# Substitutions in an antibody Fv modelled against an Ohr subfamily peroxiredoxin

Target, a bacterial Ohr subfamily peroxiredoxin: MSDSLYTASVSVTHGRGGTARSDDGKLDVTLAPPAALGGDGAGTNPEQLFAAGFAACYLSALGAVARRARTKLPELSATSHVDLRRADDGGFELAVDIVVTVPADSVGQVRPLLAEAEKTCPYSRATRGNINVSIDVRGS

Starting Fv, with its heavy chain (HC) and light chain (LC) each numbered sequentially: VH: EVQLVESGGGLVKPGGSLKLSCTASGFSLSEYHMSWVRQTPEKRLEWVAFINRIEGSTYYPDTVKGRFTISRDNAENTLYLQMSSLKSEDTAIYYCARDYKRALKYWGLGTTLTVSS VL: DIQMTQSPSSLSASLGGRVTITCKASQDINGYLAWYQHKPGKGPRLLIHYASRLQPGIPSRFSGSGSGRDYSFSISNLEPEDVATYYCLQGYEDLSFGAGTKLELK

The two are predicted to dock like this:
């Protein structure tokens, strides 16, 4: 049994060549295929939107895990790499790598938290067991 | 079609060194996480090295850490395992394998390392 | 380190029969459990990933289930080609294999 906490609504006028707009106007972007997929690259794309959402969600989960562990997180950022690839059955699928960047002397503090954050992150839970997802930490 | 071919195994004395190779075809090594796994004479499978596709970070179990180094040459599409300070317990068949959703789907046939005096 | 306890170490069963192999992890592995078939002279063959998801081309008489720390693998309607050693693998943190189960036909 689950309860809804929040619903985001986004209207898309055309597939990869249109616009995406939320009903509150907070997301309002042009979509265009990247050059690698034959487009002019004049907008964002589903892979970039997924990458942004996943990285933001994961960092939020990492923060919550750190608070429960009574660990002060250093300044950190994350880069999410979302790969569009062919699946074994001939269809398309995504693969995701998230790299959390922290000061070099904080890597040992943060690395133990990564797996627990993955358990709680909604994007991780939605993709778990279905596509390649890896999470790593490196020093800056 | 995905293929992995290991080579470079042989007989080495304790304390020696050996470099294994794994040539990939049908895919680019730079796009997948890769691992080395060994099968001991007791028929146990043991993971011994991992390399991340994005930043190339590497991981090892404590049993080989400091003695084994995984690396890759993307231009030659070849994965390597440099082994040093070899011990008799390193005797095994060594496989390279490609990641698949936190499992290993594509494996080679293996190359055998024997460490004996 | 996550330890995988696989049982039994060996078993013998009749053609057409059913066998079950279990793996228990030393901690919750979040469903990241795979099953392999291994025959001499070949690389291991992935049968199942994420506890229960059958690989394309693998017969439906192979199945897996489980969650948390406890996982099981079954082969029904045993055939001669199923003679092999079977391993579980956890992929939650690093990689750890079970000790293997050697299957023989009576």
């Amino acid at each position: 049994m689950s309860d809804s906490l929040y619903t985001a609504s986004v209207s898309v006028t055309h597939g990869r060549g249109g616009t995406a707009r939320s009903d509150d106007g907070k997301l309002d972007v042009t979509l265009a295929p990247p050059a690698a997929l034959g487009g002019d690259g004049a907008g964002t794309n589903p892979e970039q939107l997924f990458a942004a959402g996943f990285a933001a969600c994961y960092l939020s989960a990492l923060g919550a895990v750190a608070r429960r562990a009574r660990t002060k997180l250093p300044e950190l950022s994350a880069t999410s790499h979302v790969d569009l690839r062919r699946a074994d059955d001939g269809g398309f699928e995504l693969a995701v790598d998230i790299v959390v960047t922290v000061p070099a002397d904080s890597v040992g503090q943060v690395r133990p938290l990564l797996a627990e954050a993955e358990k709680t992150c909604p994007y991780s839970r939605a993709t778990r067991g279905n596509i390649n997802v890896s999470i790593d930490v490196r020093g800056s | 079609e995905v293929q992995l071919v290991e080579s470079g195994g042989g007989l080495v004395k304790p304390g020696g060194s050996l470099k294994l190779s794994c040539t990939a075809s049908g895919f680019s090594l730079s796009e997948y996480h890769m691992s080395w796994v060994r099968q001991t004479p007791e028929k146990r499978l043991e993971w011994v090295a991992f390399i991340n596709r994005i930043e190339g970070s590497t991981y090892y179990p404590d049993t080989v850490k400091g003695r084994f180094t995984i690396s890759r040459d993307n231009a030659e599409n070849t994965l390597y395992l440099q082994m040093s300070s070899l011990k008799s317990e390193d005797t095994a068949i060594y496989y390279c394998a490609r990641d698949y959703k936190r499992a290993l789907k594509y494996w080679g046939l293996g190359t055998t390392l024997t460490v004996s005096s | 380190d996550i330890q995988m306890t696989q049982s039994p170490s060996s078993l013998s069963a009749s053609l057409g029969g059913r066998v079950t192999i279990t793996c228990k992890a030393s901690q919750d592995i979040n469903g990241y459990l795979a099953w392999y078939q291994h025959k001499p002279g070949k690389g291991p063959r992935l049968l199942i990933h994420y506890a229960s998801r059958l690989q394309p081309g693998i017969p439906s008489r192979f199945s897996g289930s489980g969650s948390g720390r406890d996982y099981s693998f079954s082969i029904s309607n045993l055939e001669p080609e199923d003679v092999a050693t079977y391993y579980c693998l956890q992929g939650y943190e690093d990689l750890s294999f079970g000790a293997g189960t050697k299957l023989e036909l009576k």

All structures and outcomes here are computed predictions, and none rests on a measured affinity.

## The heavy-chain loops and the target's strands

The first trial puts asparagine in place of HC His33 and lysine in place of LC Arg53, a pair predicted to benefit binding. HC Asn33 keeps the histidine's hydrogen bond to target Ser134 but gives up the packing there and the bond to target Asp97. LC Lys53 bonds to the backbone of target Gly129, as the arginine does, while HC Asp99 loses its bond to target Asn132. These losses do not explain the gain, which cannot be assigned to either substitution. Both enter the parent sequence, the best design so far.

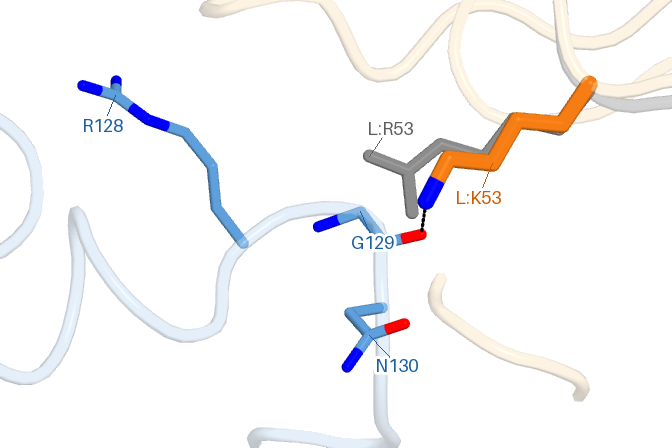
Lysine in place of LC Arg53 near target Arg128, Gly129 and Asn130, with the old side chain gray, the new one orange and the target's residues blue. Throughout, dashed lines are the polar contacts of just the one model drawn; a bond that most other predictions lack is treated as absent in the text.

Serine in place of HC Tyr32, with arginine in place of HC Tyr59, is probably a neutral change in the model. The serine no longer packs on target Arg85, and the arginine trades a hydrogen bond to target Asp136 for a position near the like charge of target Arg111. Both look unfavorable, so the contacts leave the tolerance unexplained. Neither is kept.

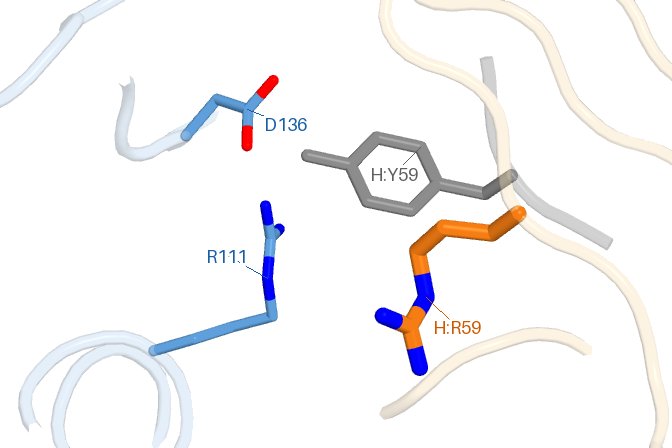
Arginine in place of HC Tyr59, with target Arg111 and Asp136.

Tyrosine in place of HC Asn52, together with leucine in place of HC Tyr59, appears to boost predicted binding. The asparagine only grazes target Asp97 and Ser134, whereas the tyrosine packs on target Ile135 and Asp136 and hydrogen-bonds to the Ile135 backbone. The leucine gives up the bond to Asp136 and lightly touches target Arg111, and HC Arg53 gains packing on Asp97. A broad ring plausibly covers this strand better than a short amide, although the trial cannot separate the two substitutions. Both are carried forward.

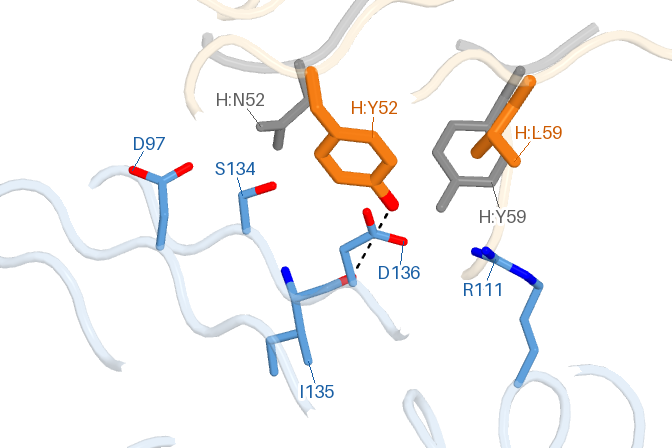
Tyrosine in place of HC Asn52 and leucine in place of HC Tyr59, with target Asp97, Arg111, Ser134, Ile135 and Asp136.

With serine in place of HC Tyr106, the binder is predicted to match the parent sequence. The tyrosine in CDR-H3 only brushes target Asp88 in this comparison, and the serine has no lasting contact, so there is probably little to lose. The tyrosine stays.

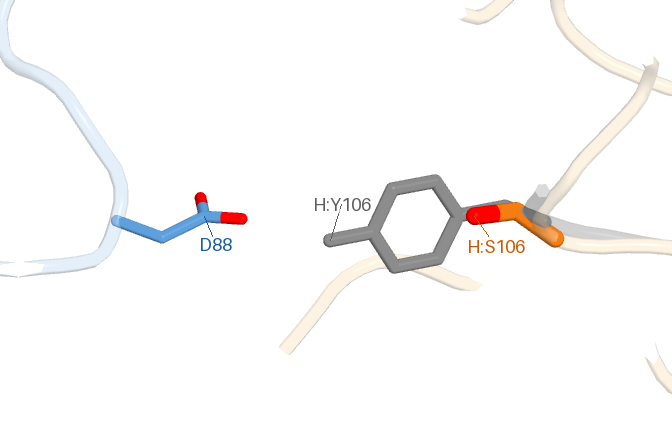
Serine in place of HC Tyr106, with target Asp88.

## The light chain and the target loop around Arg128

The expected effect of valine in place of LC Tyr50 is stronger binding. This CDR-L2 tyrosine hydrogen-bonds to target Arg128 and packs on both Arg128 and Gly129, while valine retains only the packing on Gly129. LC Asn30 exchanges its side-chain bond and packing with Arg128 for a backbone bond, and LC Tyr92 gains a bond to the backbone of target Glu116. HC Tyr52 gains packing on target Ser134, while HC Lys101 loses packing on target Asn132. The smaller side chain may let the light chain settle more comfortably against the loop. Valine joins the parent sequence.

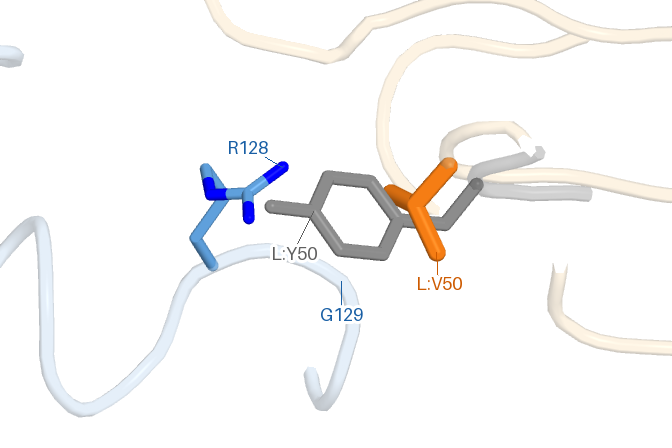
Valine in place of LC Tyr50, with target Arg128 and Gly129.

Alanine in place of HC Ser57, combined with aspartate in place of LC Tyr32, is predicted to be detrimental. The alanine packs on target Arg138 but cannot make the serine's hydrogen bond to target Asp136. The aspartate replaces ring packing on target Arg128 with a salt bridge. Elsewhere, HC Ile54 gains a backbone bond to Arg138 and HC Arg98 a salt bridge to target Asp88, but HC Tyr52 and HC Leu59 lose packing and HC Arg102 loses its bond to the backbone of target Val133. The new polar contacts apparently fail to repay the losses, and either substitution could be responsible. Both are discarded.

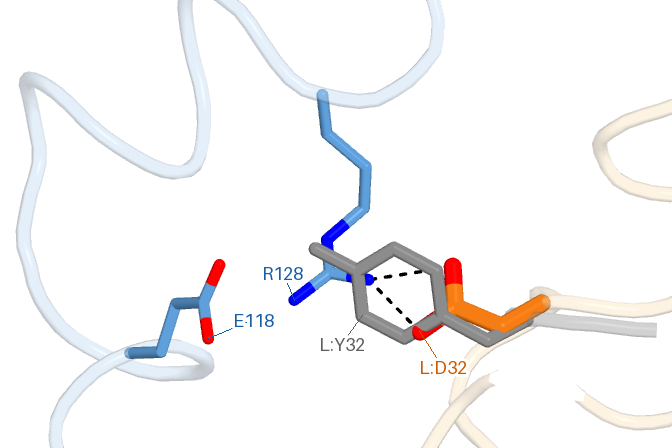
Aspartate in place of LC Tyr32, with target Glu118 and Arg128.

Aspartate in place of LC Glu93 is probably neutral, as modelled. Either acid makes only glancing contact with target Ala115, so shortening the side chain changes little. The parent sequence keeps its glutamate.

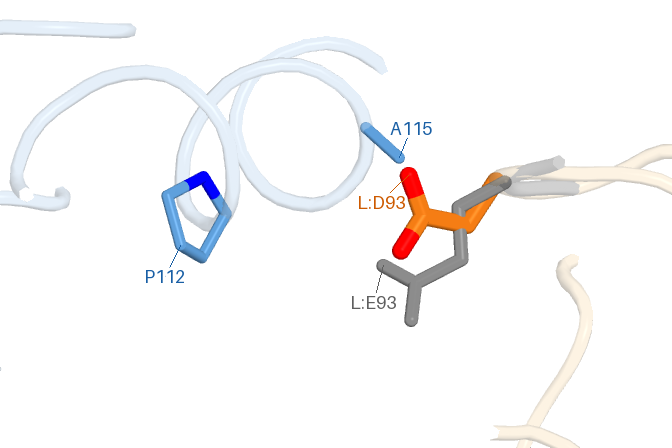
Aspartate in place of LC Glu93, with target Pro112 and Ala115.

## CDR-H2 and its surroundings

Phenylalanine in place of HC Tyr52 appears to leave computed binding unchanged. The ring still packs on target Ser134 and Asp136, although both the packing on target Ile135 and the bond to its backbone disappear. This suggests that the hydroxyl is dispensable while the ring remains. Tyrosine is retained.

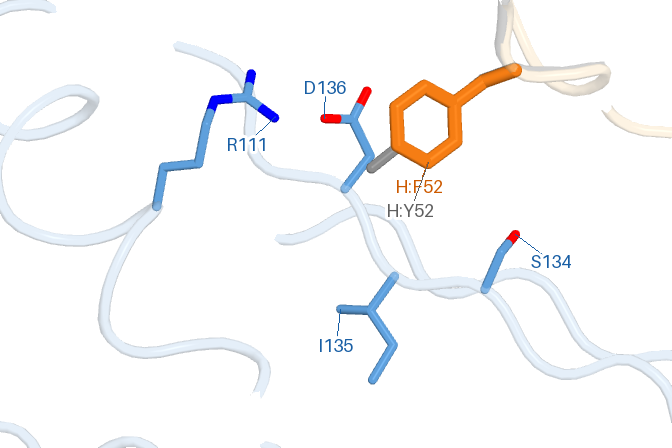
Phenylalanine in place of HC Tyr52, with target Arg111, Ser134, Ile135 and Asp136.

With leucine in place of HC Glu55, the binder is predicted to outbind the parent sequence. Both residues pack on target Arg138, but the glutamate's salt bridge is lost, as is the packing of HC Tyr52 on target Ser134. An exposed salt bridge often barely repays the cost of shedding water, and leucine may lie against the arginine's hydrocarbon stem more cheaply. The substitution is adopted.

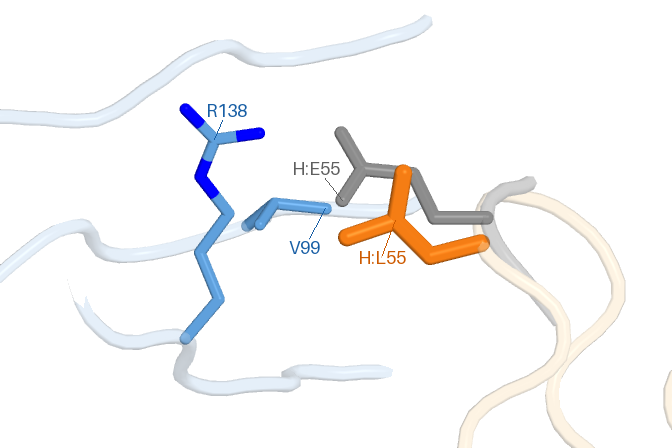
Leucine in place of HC Glu55, with target Val99 and Arg138.

Serine in place of HC Ala103 is expected to make binding neither stronger nor weaker. Neither residue holds a contact with the target from this CDR-H3 position, and the alanine remains.

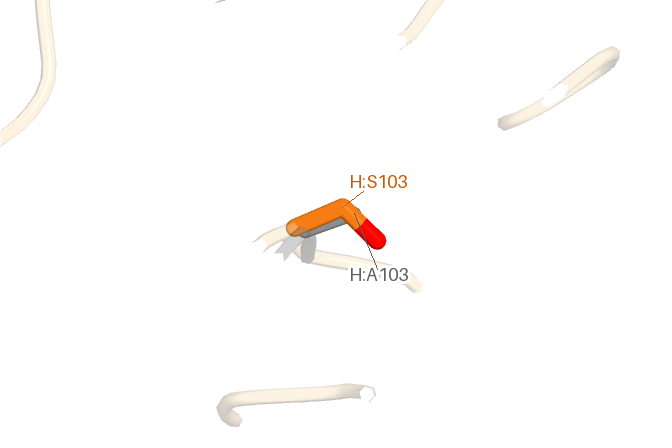
Serine in place of HC Ala103, with no target residue near enough to draw.

Threonine in place of HC Tyr52, with histidine in place of LC Tyr32, is predicted to be severely detrimental. The threonine hydrogen-bonds to target Asp136 but loses the ring's packing and the bond to the backbone of target Ile135. The histidine still packs on target Arg128. HC Leu55 gains packing on target Val99 and Asp136, while HC Leu59 leaves target Arg111. Loss of the heavy-chain ring would fit the results with asparagine and phenylalanine, but the histidine may share the blame. The parent sequence is unchanged.

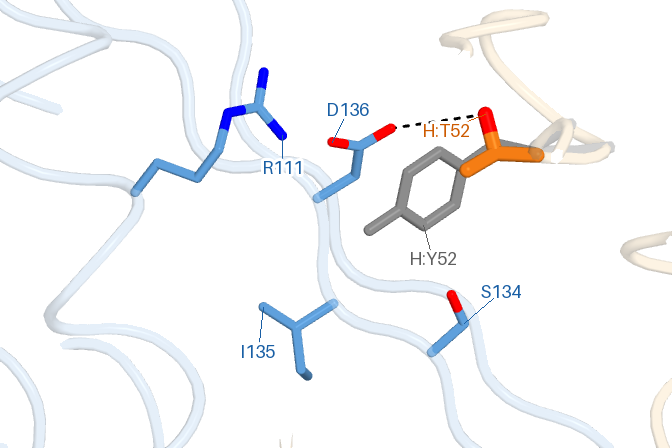
Threonine in place of HC Tyr52, with target Arg111, Ser134, Ile135 and Asp136.

## CDR-L1, CDR-L3 and the target's helix

Aspartate in place of LC Glu93, now tried on the parent sequence that carries HC Leu55, is again probably neutral in the model. Both acids merely skim target Ala115, and the substitution is set aside.

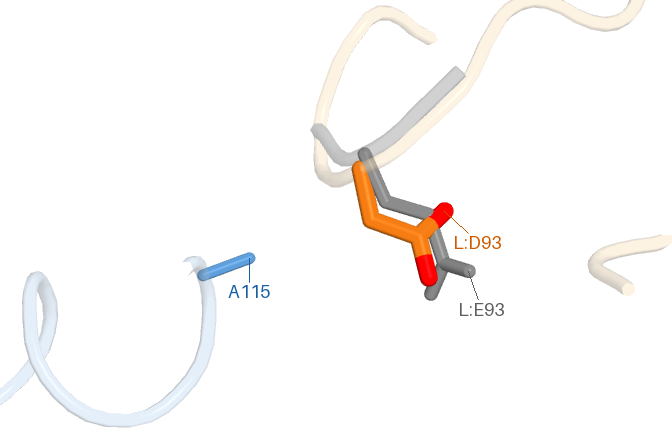
Aspartate in place of LC Glu93, with target Ala115.

Asparagine in place of LC Asp28 appears to compromise predicted binding greatly. The aspartate packs on target Lys119 and forms a salt bridge with it, whereas the asparagine scarcely reaches it. LC Tyr92 also loses its bond to the backbone of target Glu116. Because the two side chains are nearly the same size, the charge probably anchors this edge of the interface. Aspartate is kept.

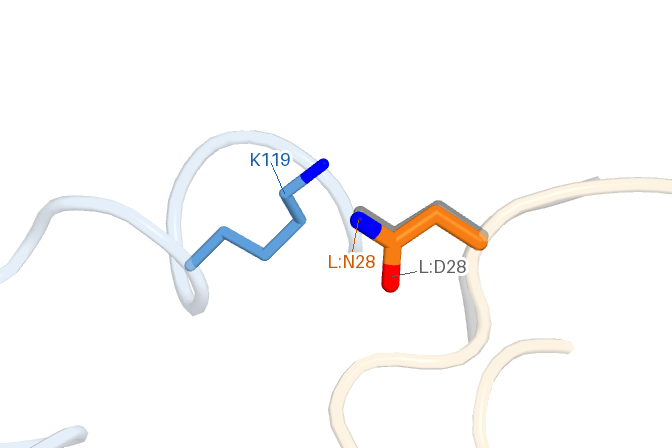
Asparagine in place of LC Asp28, with target Lys119.

With alanine in place of LC Gly91, the binder is predicted to perform like the parent sequence. Neither residue engages the target steadily, and the added methyl group seems to be accommodated. It is not carried forward.

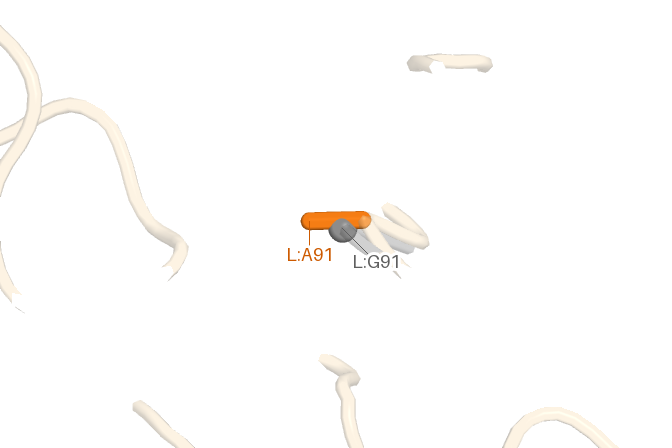
Alanine in place of LC Gly91, with no target residue near enough to draw.

Phenylalanine in place of LC Leu95 is likewise expected to make binding neither stronger nor weaker. Neither side chain has a persistent target contact, and new packing of HC Leu55 on target Val99 brings no evident gain. Leucine stays.

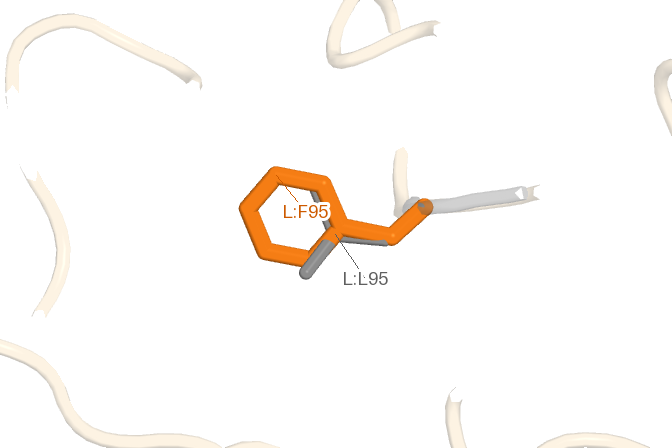
Phenylalanine in place of LC Leu95, with no target residue near enough to draw.

## The interface as a whole

The best design carries HC Asn33, Tyr52, Leu55 and Leu59 with LC Val50 and Lys53. Its interface is modelled with confidence, and it is predicted to bind far better than the starting Fv.

Its sequence is: VH: EVQLVESGGGLVKPGGSLKLSCTASGFSLSEYNMSWVRQTPEKRLEWVAFIYRILGSTLYPDTVKGRFTISRDNAENTLYLQMSSLKSEDTAIYYCARDYKRALKYWGLGTTLTVSS VL: DIQMTQSPSSLSASLGGRVTITCKASQDINGYLAWYQHKPGKGPRLLIHVASKLQPGIPSRFSGSGSGRDYSFSISNLEPEDVATYYCLQGYEDLSFGAGTKLELK

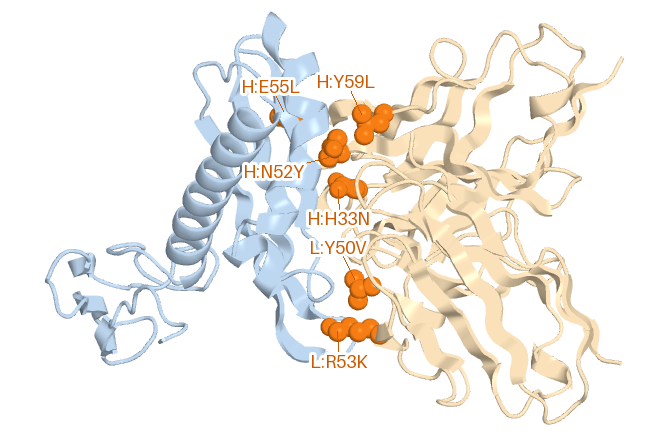
The final complex, with the target pale blue, the binder pale orange and the side chains that differ from the start as orange spheres.

Along the target strand from Ser134 to Arg138, the predictions favor packing: an aromatic ring at HC position 52 and leucine over glutamate at HC position 55. HC Asn33 and HC Ser57 supply hydrogen bonds beside them. On the light chain, they favor a negative charge at position 28 facing target Lys119, and compact valine over tyrosine at position 50 against target Gly129.

The modelled interface also rests on residues that no trial varies. HC Arg53, Arg102 and Lys105 pair with target Asp97, Glu118 and Asp88, respectively. HC Ile54 packs on target His81, Asp97 and Val99, HC Lys101 lies along target Asn130 to Asn132, and LC Tyr92 rests on the helix.

The predictions argue most clearly against removing the charge of LC Asp28. They also caution against shrinking HC Tyr52 or replacing LC Tyr32 or HC Ser57, although that evidence comes from paired substitutions. Salt bridges need to be judged site by site, since the one to target Lys119 appears important and the one to target Arg138 expendable. The substitutions tried at the periphery, at HC positions 103 and 106 and LC positions 91, 93 and 95, offer no predicted gain.